Fitting a nanobody to a MoaD/ThiS family protein

How does a binder grip a surface made mostly of loops? The site on this target, a MoaD/ThiS family protein from a Chloroflexota bacterium, mixes hydrophobic side chains with charged ones and with stretches of exposed backbone. A binder has to cover the oily patches while replacing the hydrogen bonds that polar groups lose when water is displaced. Every structure and binding outcome described here is computed, and none has been measured.

The target sequence is: MSISLHLYGTIAQHAGGKHIATLTIPLEGTTTVRELLARFSIPPEETGLVFINAVLHDLPGLHLSLDDPVHDGDHVGIFAADYVWPYQYRGGAPMSSKLAAYTQTHDYLRHRPREAQ

The starting nanobody is: QVQLVESGGGLVQAGDSLRLACAASGITSNILIMGWFRQAPGKEREYIARIITADGRAYYADSVKGRYTISRDNAKNTAYLQMNSLKPEDTANYYCAALILDPYGGYVDLDTYWGQGTQVTVSS

The two are predicted to dock like this:
């Protein structure tokens, strides 16, 4: 069992990269985002965006994804909290159910409905 | 639809302090990060500082570390830039920027919005 792990920004240095680290990570049993971070001694507060299989699971400062599971074959992207400005994501991404619910219940992170025609 | 309005610029003497504010209005999307950039005449826009709105962590460009402090008012969607020990080299137009989670077609994008700028002039 393994995943593809992609670290962007200063957190890549925990895995031997300068600004990008791309790794194949063996898994045993159930693994979470928190456990991946711990494997590389990455403090969760240094992370911002988290993508799992092109689904957005986390945003800078929230850290909602820490207990989200990762599975065999997953593609996991984790961005340093301070990396966001050179990165713009314009392809659109769905949100995880947890993140979507969070953004609907918190004023400063509100998902705007598409306007009706 | 999203508007960023800077205020607090002006003419000051070298060694003075100045506090800029950036108020976000008209927002129906989430602001993730607020930050400040500056542009001196004839130069490229320079990153200065940013703050993560959710947890208040701040980051600074080397050129201003130790002299500038970014902060936020979590109730007002407003970021502040405290500028101390100002030098003539700090003379520039200062722009606020916000990184926003922008919903589109059942998906979301990350987009940057810019203010119009506020002039800071530091005389020697």
């Amino acid at each position: 069992m393994s995943i593809s792990l992609h670290l962007y920004g200063t957190i890549a240095q925990h895995a031997g990269g300068k600004h990008i680290a791309t790794l194949t990570i063996p898994l045993e049993g159930t693994t979470t985002v928190r456990e991946l971070l711990a494997r590389f001694s990455i403090p969760p507060e240094e992370t911002g965006l988290v993508f799992i299989n092109a689904v957005l699971h986390d945003l800078p400062g929230l850290h909602l994804s820490l207990d989200d599971p990762v599975h065999d074959g997953d593609h996991v992207g984790i961005f340093a909290a301070d990396y966001v400005w050179p990165y713009q994501y314009r392809g659109g991404a769905p949100m995880s159910s947890k993140l979507a619910a969070y953004t609907q219940t918190h004023d400063y992170l509100r998902h705007r409905p598409r306007e009706a025609q | 639809q999203v508007q960023l309005v800077e205020s607090g610029g002006g003419l000051v003497q070298a060694g003075d302090s100045l506090r800029l504010a950036c108020a976000a209005s008209g927002i129906t999307s989430n602001i993730l990060i607020m930050g400040w950039f500056r542009q001196a005449p004839g130069k490229e826009r320079e990153y200065i500082a940013r703050i993560i709105t959710a947890d208040g962590r701040a980051y600074y460009a080397d050129s201003v570390k130790g002299r500038y402090t970014i902060s936020r008012d979590n109730a007002k969607n407003t970021a502040y830039l405290q500028m101390n020990s100002l030098k003539p080299e700090d003379t520039a137009n200062y722009y606020c920027a916000a990184l926003i989670l922008d919903p589109y077609g059942g998906y979301v994008d990350l987009d940057t919005y810019w203010g119009q700028g506020t002039q800071v002039t530091v005389s020697s």

Residues are numbered sequentially along each chain, without an antibody numbering scheme. Each trial makes one mutation in the baseline, the best design so far, and is compared with it.

What happens when Val108 in the binder's CDR3 becomes serine? Val108Ser is a predicted loss. The valine rests against the target's Met95 and forms a backbone-to-backbone hydrogen bond with its Ala93. The serine variant yields no reliable model of the complex, so its contacts are unknown. A small polar side chain is plausibly a poor substitute for valine beside a methionine.

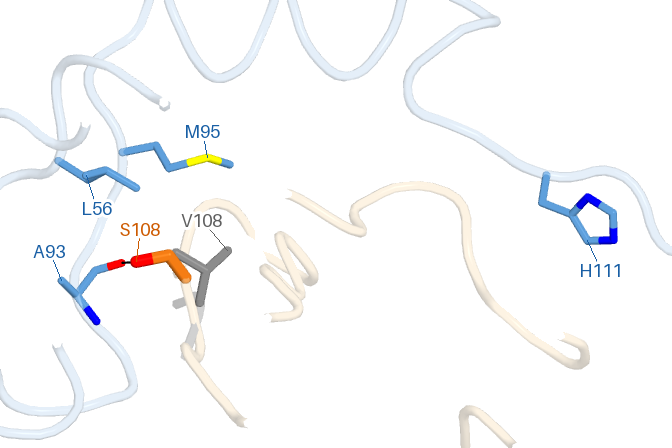
Val108Ser, with the old side chain in gray, the new one in orange and the target's Leu56, Ala93, Met95 and His111 in blue. Only one of the repeated predictions is pictured each time, with dashes for its possible hydrogen bonds; the text follows the consensus of the predictions, so the two can differ.

How does Asp109Pro fare, one residue further along CDR3? It is expected to hurt badly. The aspartate donates or accepts a hydrogen bond at the backbone of the target's Gly92, whereas the proline variant cannot be placed on the target with confidence. Proline has neither a polar side chain nor a backbone NH, and its ring may distort a segment in which both neighbors also bond to target backbone.

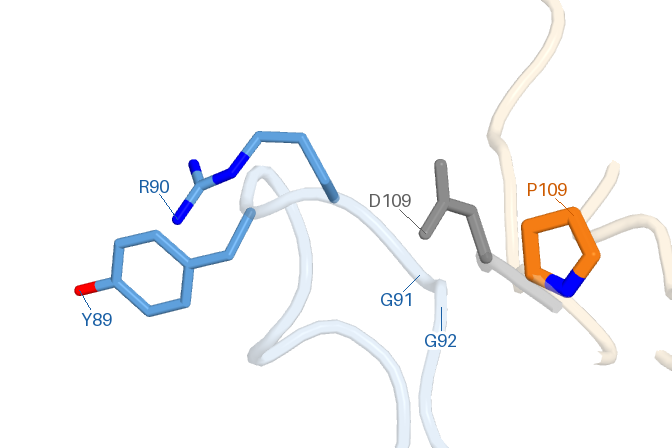
Asp109Pro beside the target's Tyr89, Arg90, Gly91 and Gly92.

What does Leu32Phe do in CDR1? Its predicted effect is negative. The leucine lies against the target's Leu59, and with phenylalanine the binding arrangement becomes too uncertain to read. Both side chains are hydrophobic, so the size or rigidity of the ring is the likelier difficulty.

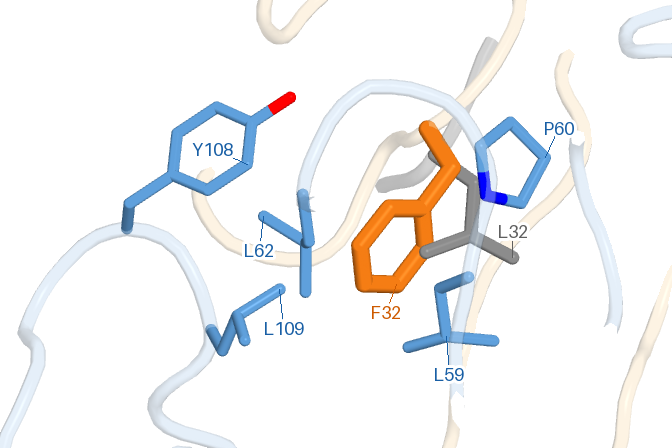
Leu32Phe with the target's Leu59, Pro60, Leu62, Tyr108 and Leu109.

How does Tyr59Thr, in CDR2, compare with the baseline? The prediction is essentially unchanged. Tyrosine sits against the target's Asp82, which the shorter threonine only grazes. Elsewhere, the binder's Arg50 loses its hydrogen bond to that residue's backbone, while the binder's Gly106 gains a backbone bond with the target's Met95. Such changes may roughly cancel, and the starting design remains the baseline.

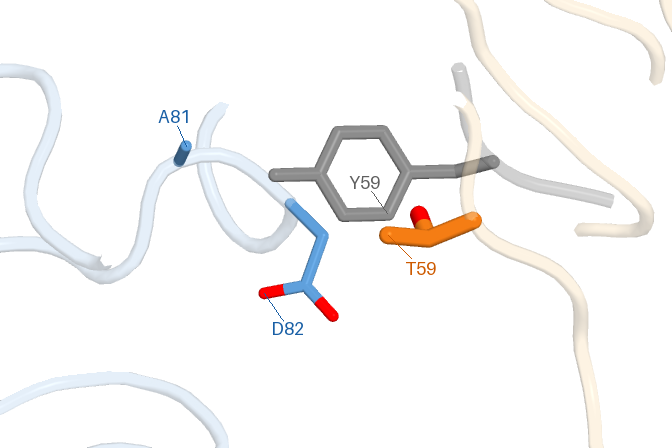
Tyr59Thr next to the target's Ala81 and Asp82.

What follows from Tyr107Arg in CDR3? This mutation is a predicted gain. Tyrosine lies along the target's Gly92, Ala93 and Pro94, and arginine keeps those contacts while adding a hydrogen bond to the Gly92 backbone. Its long stem and hydrogen-bond-donating tip seem well suited to a loop with exposed carbonyls. The binder's Thr112 and Trp114 also pick up contact with the target's Pro86. Arg107 joins the baseline.

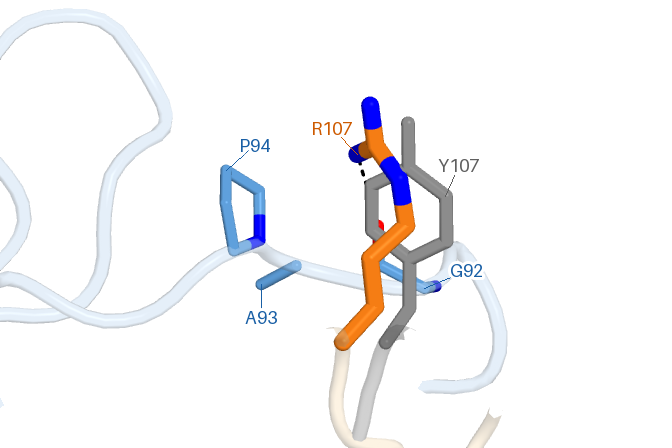
Tyr107Arg along the target's Gly92, Ala93 and Pro94.

What is the effect of Arg50Asn in CDR2? It is expected to help. Arginine touches the target's Asp82 and Trp85 and hydrogen-bonds to the Asp82 backbone, while asparagine keeps only the contact with Asp82. The binder's contacts with the target's Pro86 also go, but its Tyr59 now bonds to the backbone of the target's Glu45. The smaller residue may let CDR2 settle differently, an indirect benefit that its own contacts would not suggest. Asn50 is carried forward.

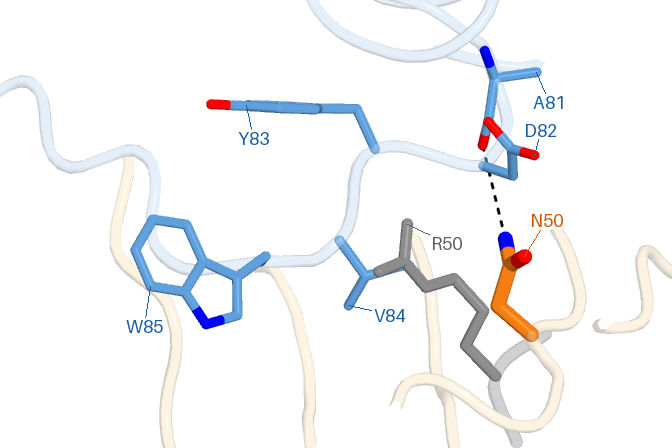
Arg50Asn facing the target's Ala81, Asp82, Tyr83, Val84 and Trp85.

With Asn50 in place, what does the reversal Arg107Tyr do? The result is a predicted loss. Tyrosine still lies on the target's Ala93 and Pro94, but gives up both the contact and the hydrogen bond with its Gly92. This supports the inference that arginine is favored for reaching that backbone.

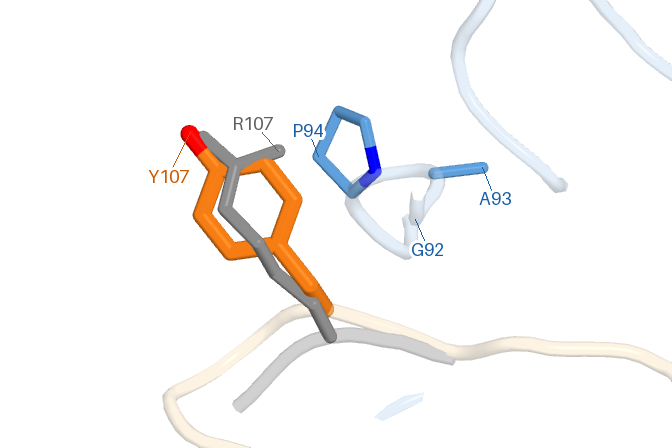
Arg107Tyr beside the target's Gly92, Ala93 and Pro94.

What about Tyr104Gly, in the middle of CDR3? The predicted effect is strongly negative. Tyrosine only brushes the target's Gly91, Gly92 and Arg114, and glycine makes no lasting contact. Those light touches hardly account for so large a change. However, the binder's Leu110 also loses its backbone bond with the target's Tyr89, suggesting that a flexible glycine unsettles the rest of the loop, even though CDR1 gains contacts.

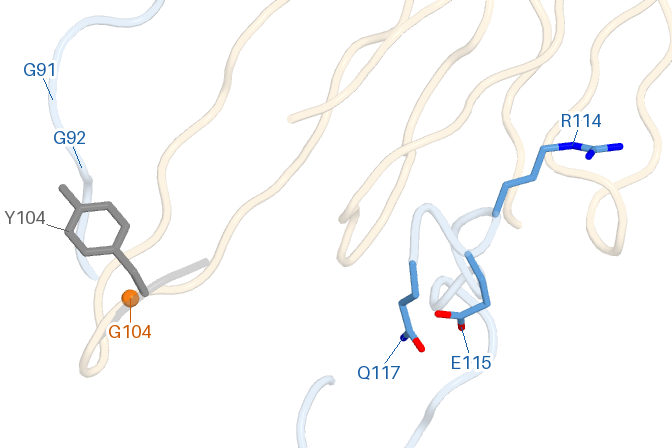
Tyr104Gly with the target's Gly91, Gly92, Arg114, Glu115 and Gln117.

Where does Arg57Gln, in CDR2, leave the design? It is expected to hurt. Arginine lies against the target's Glu45, while the shorter, neutral glutamine has no stable partner. No salt bridge is modelled for the arginine, but its reach and positive charge probably suit this acidic spot.

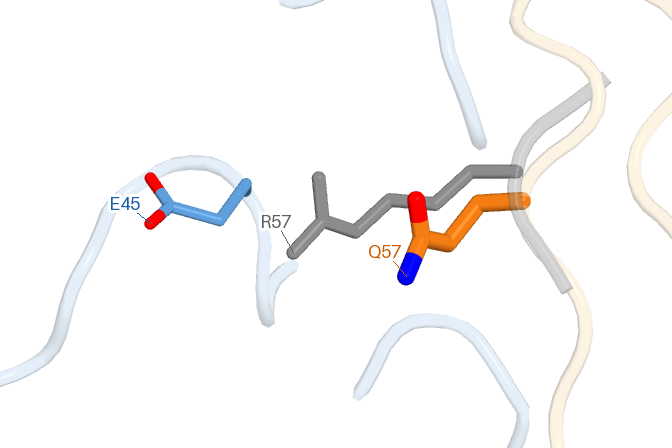
Arg57Gln near the target's Glu45.

What comes of Val108Leu in CDR3? It brings a large predicted loss. Like valine, leucine touches the target's Met95 and keeps the backbone bond with its Ala93, so the contacts do not explain the outcome. Since serine is also disfavored, the position may need valine's particular combination: a compact hydrophobic side chain, branched close to the backbone, that favors an extended conformation.

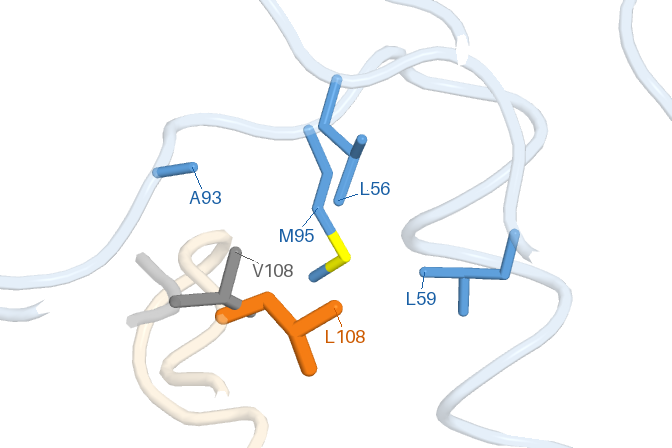
Val108Leu among the target's Leu56, Leu59, Ala93 and Met95.

How does the design respond to Ile52Val in CDR2? The predicted effect is positive. Both residues rest on the target's Pro60, and the differences appear elsewhere. The binder's Ser29 gains a hydrogen bond to the backbone of the target's Asp107, while the binder's Leu101 and Asp109 meet the target's Tyr108 and Tyr89, respectively. Removing one carbon may allow the nanobody to sit more snugly. Val52 enters the baseline.

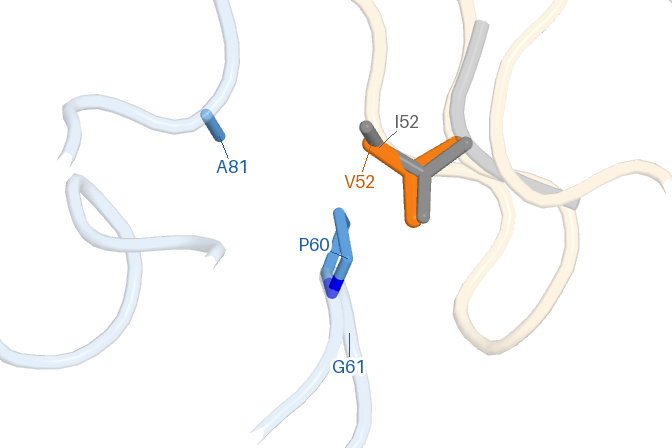
Ile52Val with the target's Pro60, Gly61 and Ala81.

What does the same exchange do in CDR1, as Ile33Val? It is predicted to make little difference. Valine keeps isoleucine's contacts with the target's Pro60 and Trp85, although some CDR3 contacts fade. Either branched side chain appears adequate here, and the baseline keeps isoleucine.

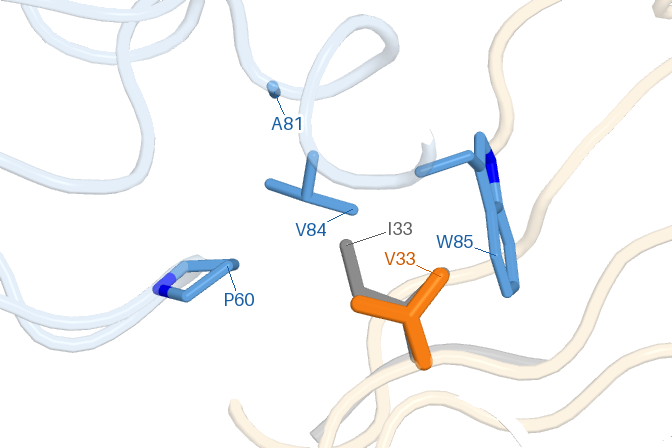
Ile33Val with the target's Pro60, Ala81, Val84 and Trp85.

What is the outcome of Leu110Gly in CDR3? This mutation is expected to hurt severely. Leucine nestles among the target's Leu49, Phe51, Tyr87 and Tyr89 and forms a backbone bond with Tyr89. Glycine preserves that bond but loses all the side-chain packing. The comparison suggests that filling this hydrophobic pocket matters greatly, and that the backbone bond cannot compensate for leaving it empty.

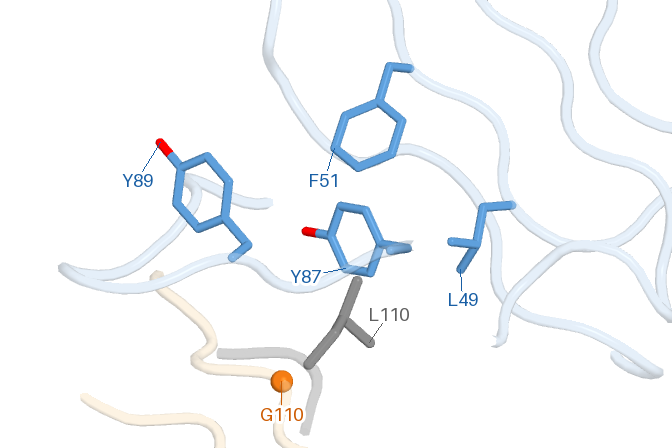
Leu110Gly among the target's Leu49, Phe51, Tyr87 and Tyr89.

How does Arg107Tyr fare now that the baseline includes Val52? It is again a predicted loss. As before, tyrosine keeps the target's Ala93 and Pro94 but lets go of Gly92, hydrogen bond included. The preference for arginine thus holds across the backgrounds tried.

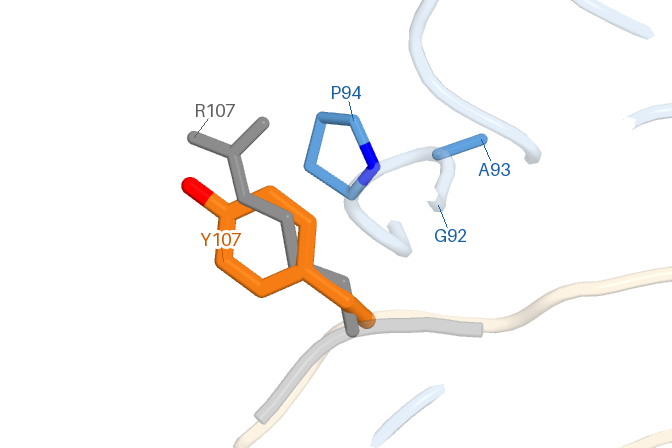
Arg107Tyr in the Val52 background, with the target's Gly92, Ala93 and Pro94.

What does Ala98Met do at the base of CDR3? Its predicted effect is negative. Alanine and methionine both make only glancing contact with the target's Trp85, so the added bulk buys no new packing at this position. The binder's Ser29 loses its bond to the target's Asp107, and the binder's Asn30 bonds to the backbone of the target's Leu109. Methionine may be nudging the neighboring loops out of place.

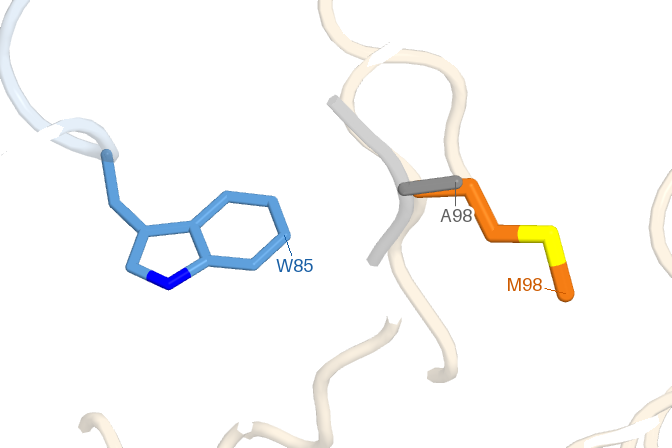
Ala98Met near the target's Trp85.

What happens with an aromatic ring in the pocket, as in Leu110Phe? It is expected to hurt, though less than glycine does. Phenylalanine keeps the target's Leu49 and Phe51 and reaches its Leu56 and Pro86, but loses Tyr87 and Tyr89, along with the backbone bond to Tyr89. The ring apparently fits only by shifting, whereas leucine can fill the pocket and pair with the backbone at once.

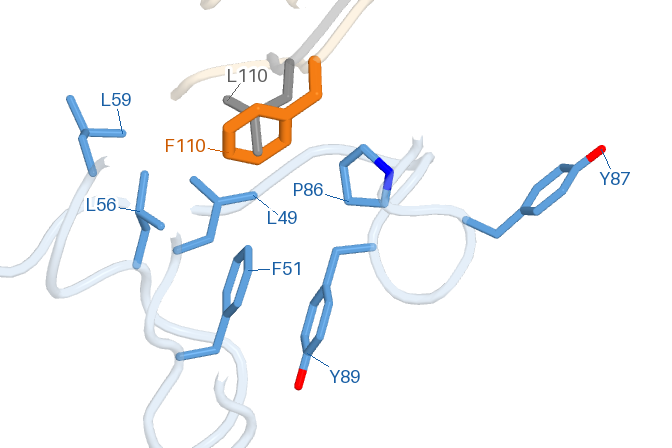
Leu110Phe with the target's Leu49, Phe51, Leu56, Leu59, Pro86, Tyr87 and Tyr89.

How does Tyr59Asn turn out in CDR2? The models point to a predicted loss. In this baseline, tyrosine lies on the target's Ala81 and Asp82 and hydrogen-bonds to the backbone of its Glu45, while asparagine retains only Asp82. Threonine was tolerated earlier, before the Glu45 bond appeared. Tyrosine's length may therefore matter more in the present setting, although the two trials differ in both background and replacement.

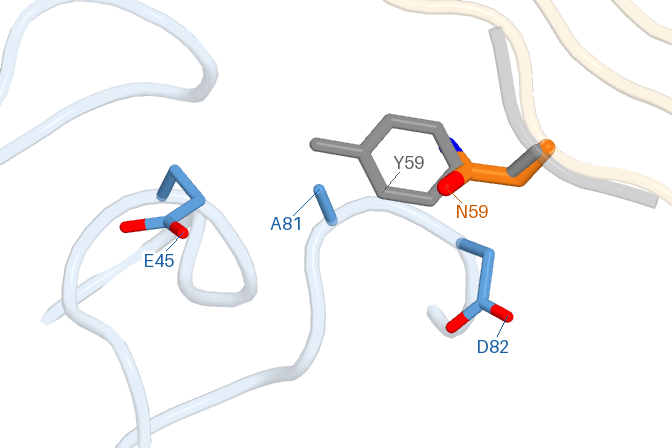
Tyr59Asn with the target's Glu45, Ala81 and Asp82.

What is the result of removing a charge in CDR2 with Asp55Asn? The predicted effect is negative. Both side chains touch the target's Gly61, so the local contacts offer no explanation. Further away, the binder's Leu32 and Leu101 lose the target's Tyr108, and the binder's Ser29 switches its bond from the target's Asp107 to its Leu109. The carboxylate may help maintain the arrangement of the loops.

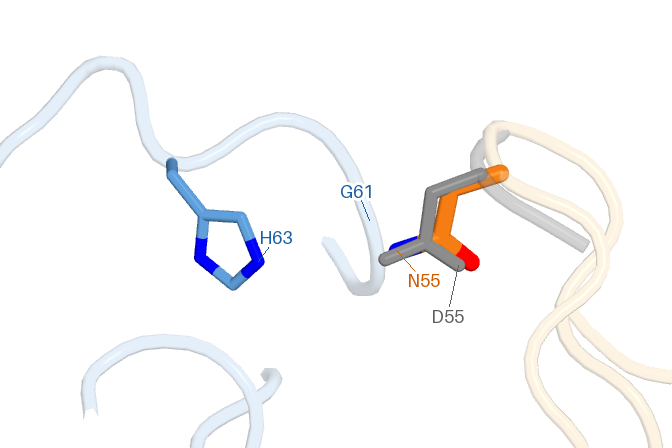
Asp55Asn near the target's Gly61 and His63.

The best design overall carries Tyr107Arg, Arg50Asn and Ile52Val. It shows a large predicted gain over the start, with a confidently modelled interface. In this model, the binder's Asn50 also bonds to the backbone of the target's Ala81, and the binder's Asp111 forms a salt bridge with the target's Arg90.

Its sequence is: QVQLVESGGGLVQAGDSLRLACAASGITSNILIMGWFRQAPGKEREYIANIVTADGRAYYADSVKGRYTISRDNAKNTAYLQMNSLKPEDTANYYCAALILDPYGGRVDLDTYWGQGTQVTVSS

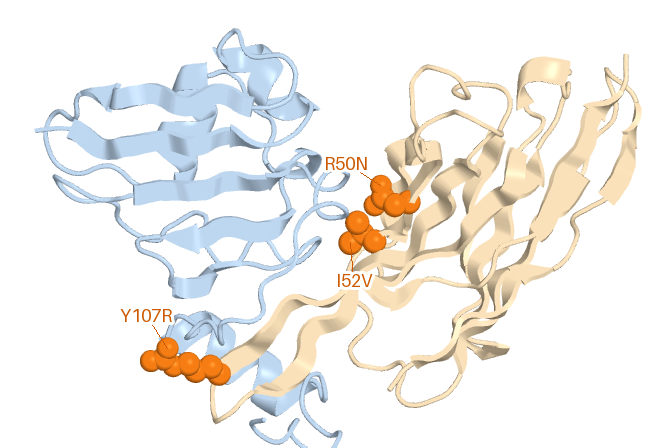
The whole final complex, with the target in pale blue, the binder in pale orange and the side chains that differ from the start as orange spheres.

What, then, does this target want? The predictions favor a CDR3 that follows the target's backbone from Tyr89 to Met95. On the binder, that means arginine at 107 for packing and hydrogen bonding, a compact valine at 108, aspartate over proline at 109, and leucine at 110 to fill the hydrophobic pocket. Tyr104 is worth keeping despite its light contact. The binder's Ile33, Phe37, Tyr47, Ala97 and Thr112 surround the target's Trp85, though of these only position 33 was varied, and it also accepts valine.

In CDR2, the predictions favor the smaller Asn50 and Val52, a retained Asp55, and the long side chains of Arg57 and Tyr59 reaching toward the target's Glu45. They disfavor extra bulk at binder positions 32, 98, 108 and 110, serine at 108, and neutral amides at 55, 57 and 59. The largest predicted losses come from glycine at 104 or 110, proline at 109 and leucine at 108, so the shape of CDR3 is the feature most worth preserving.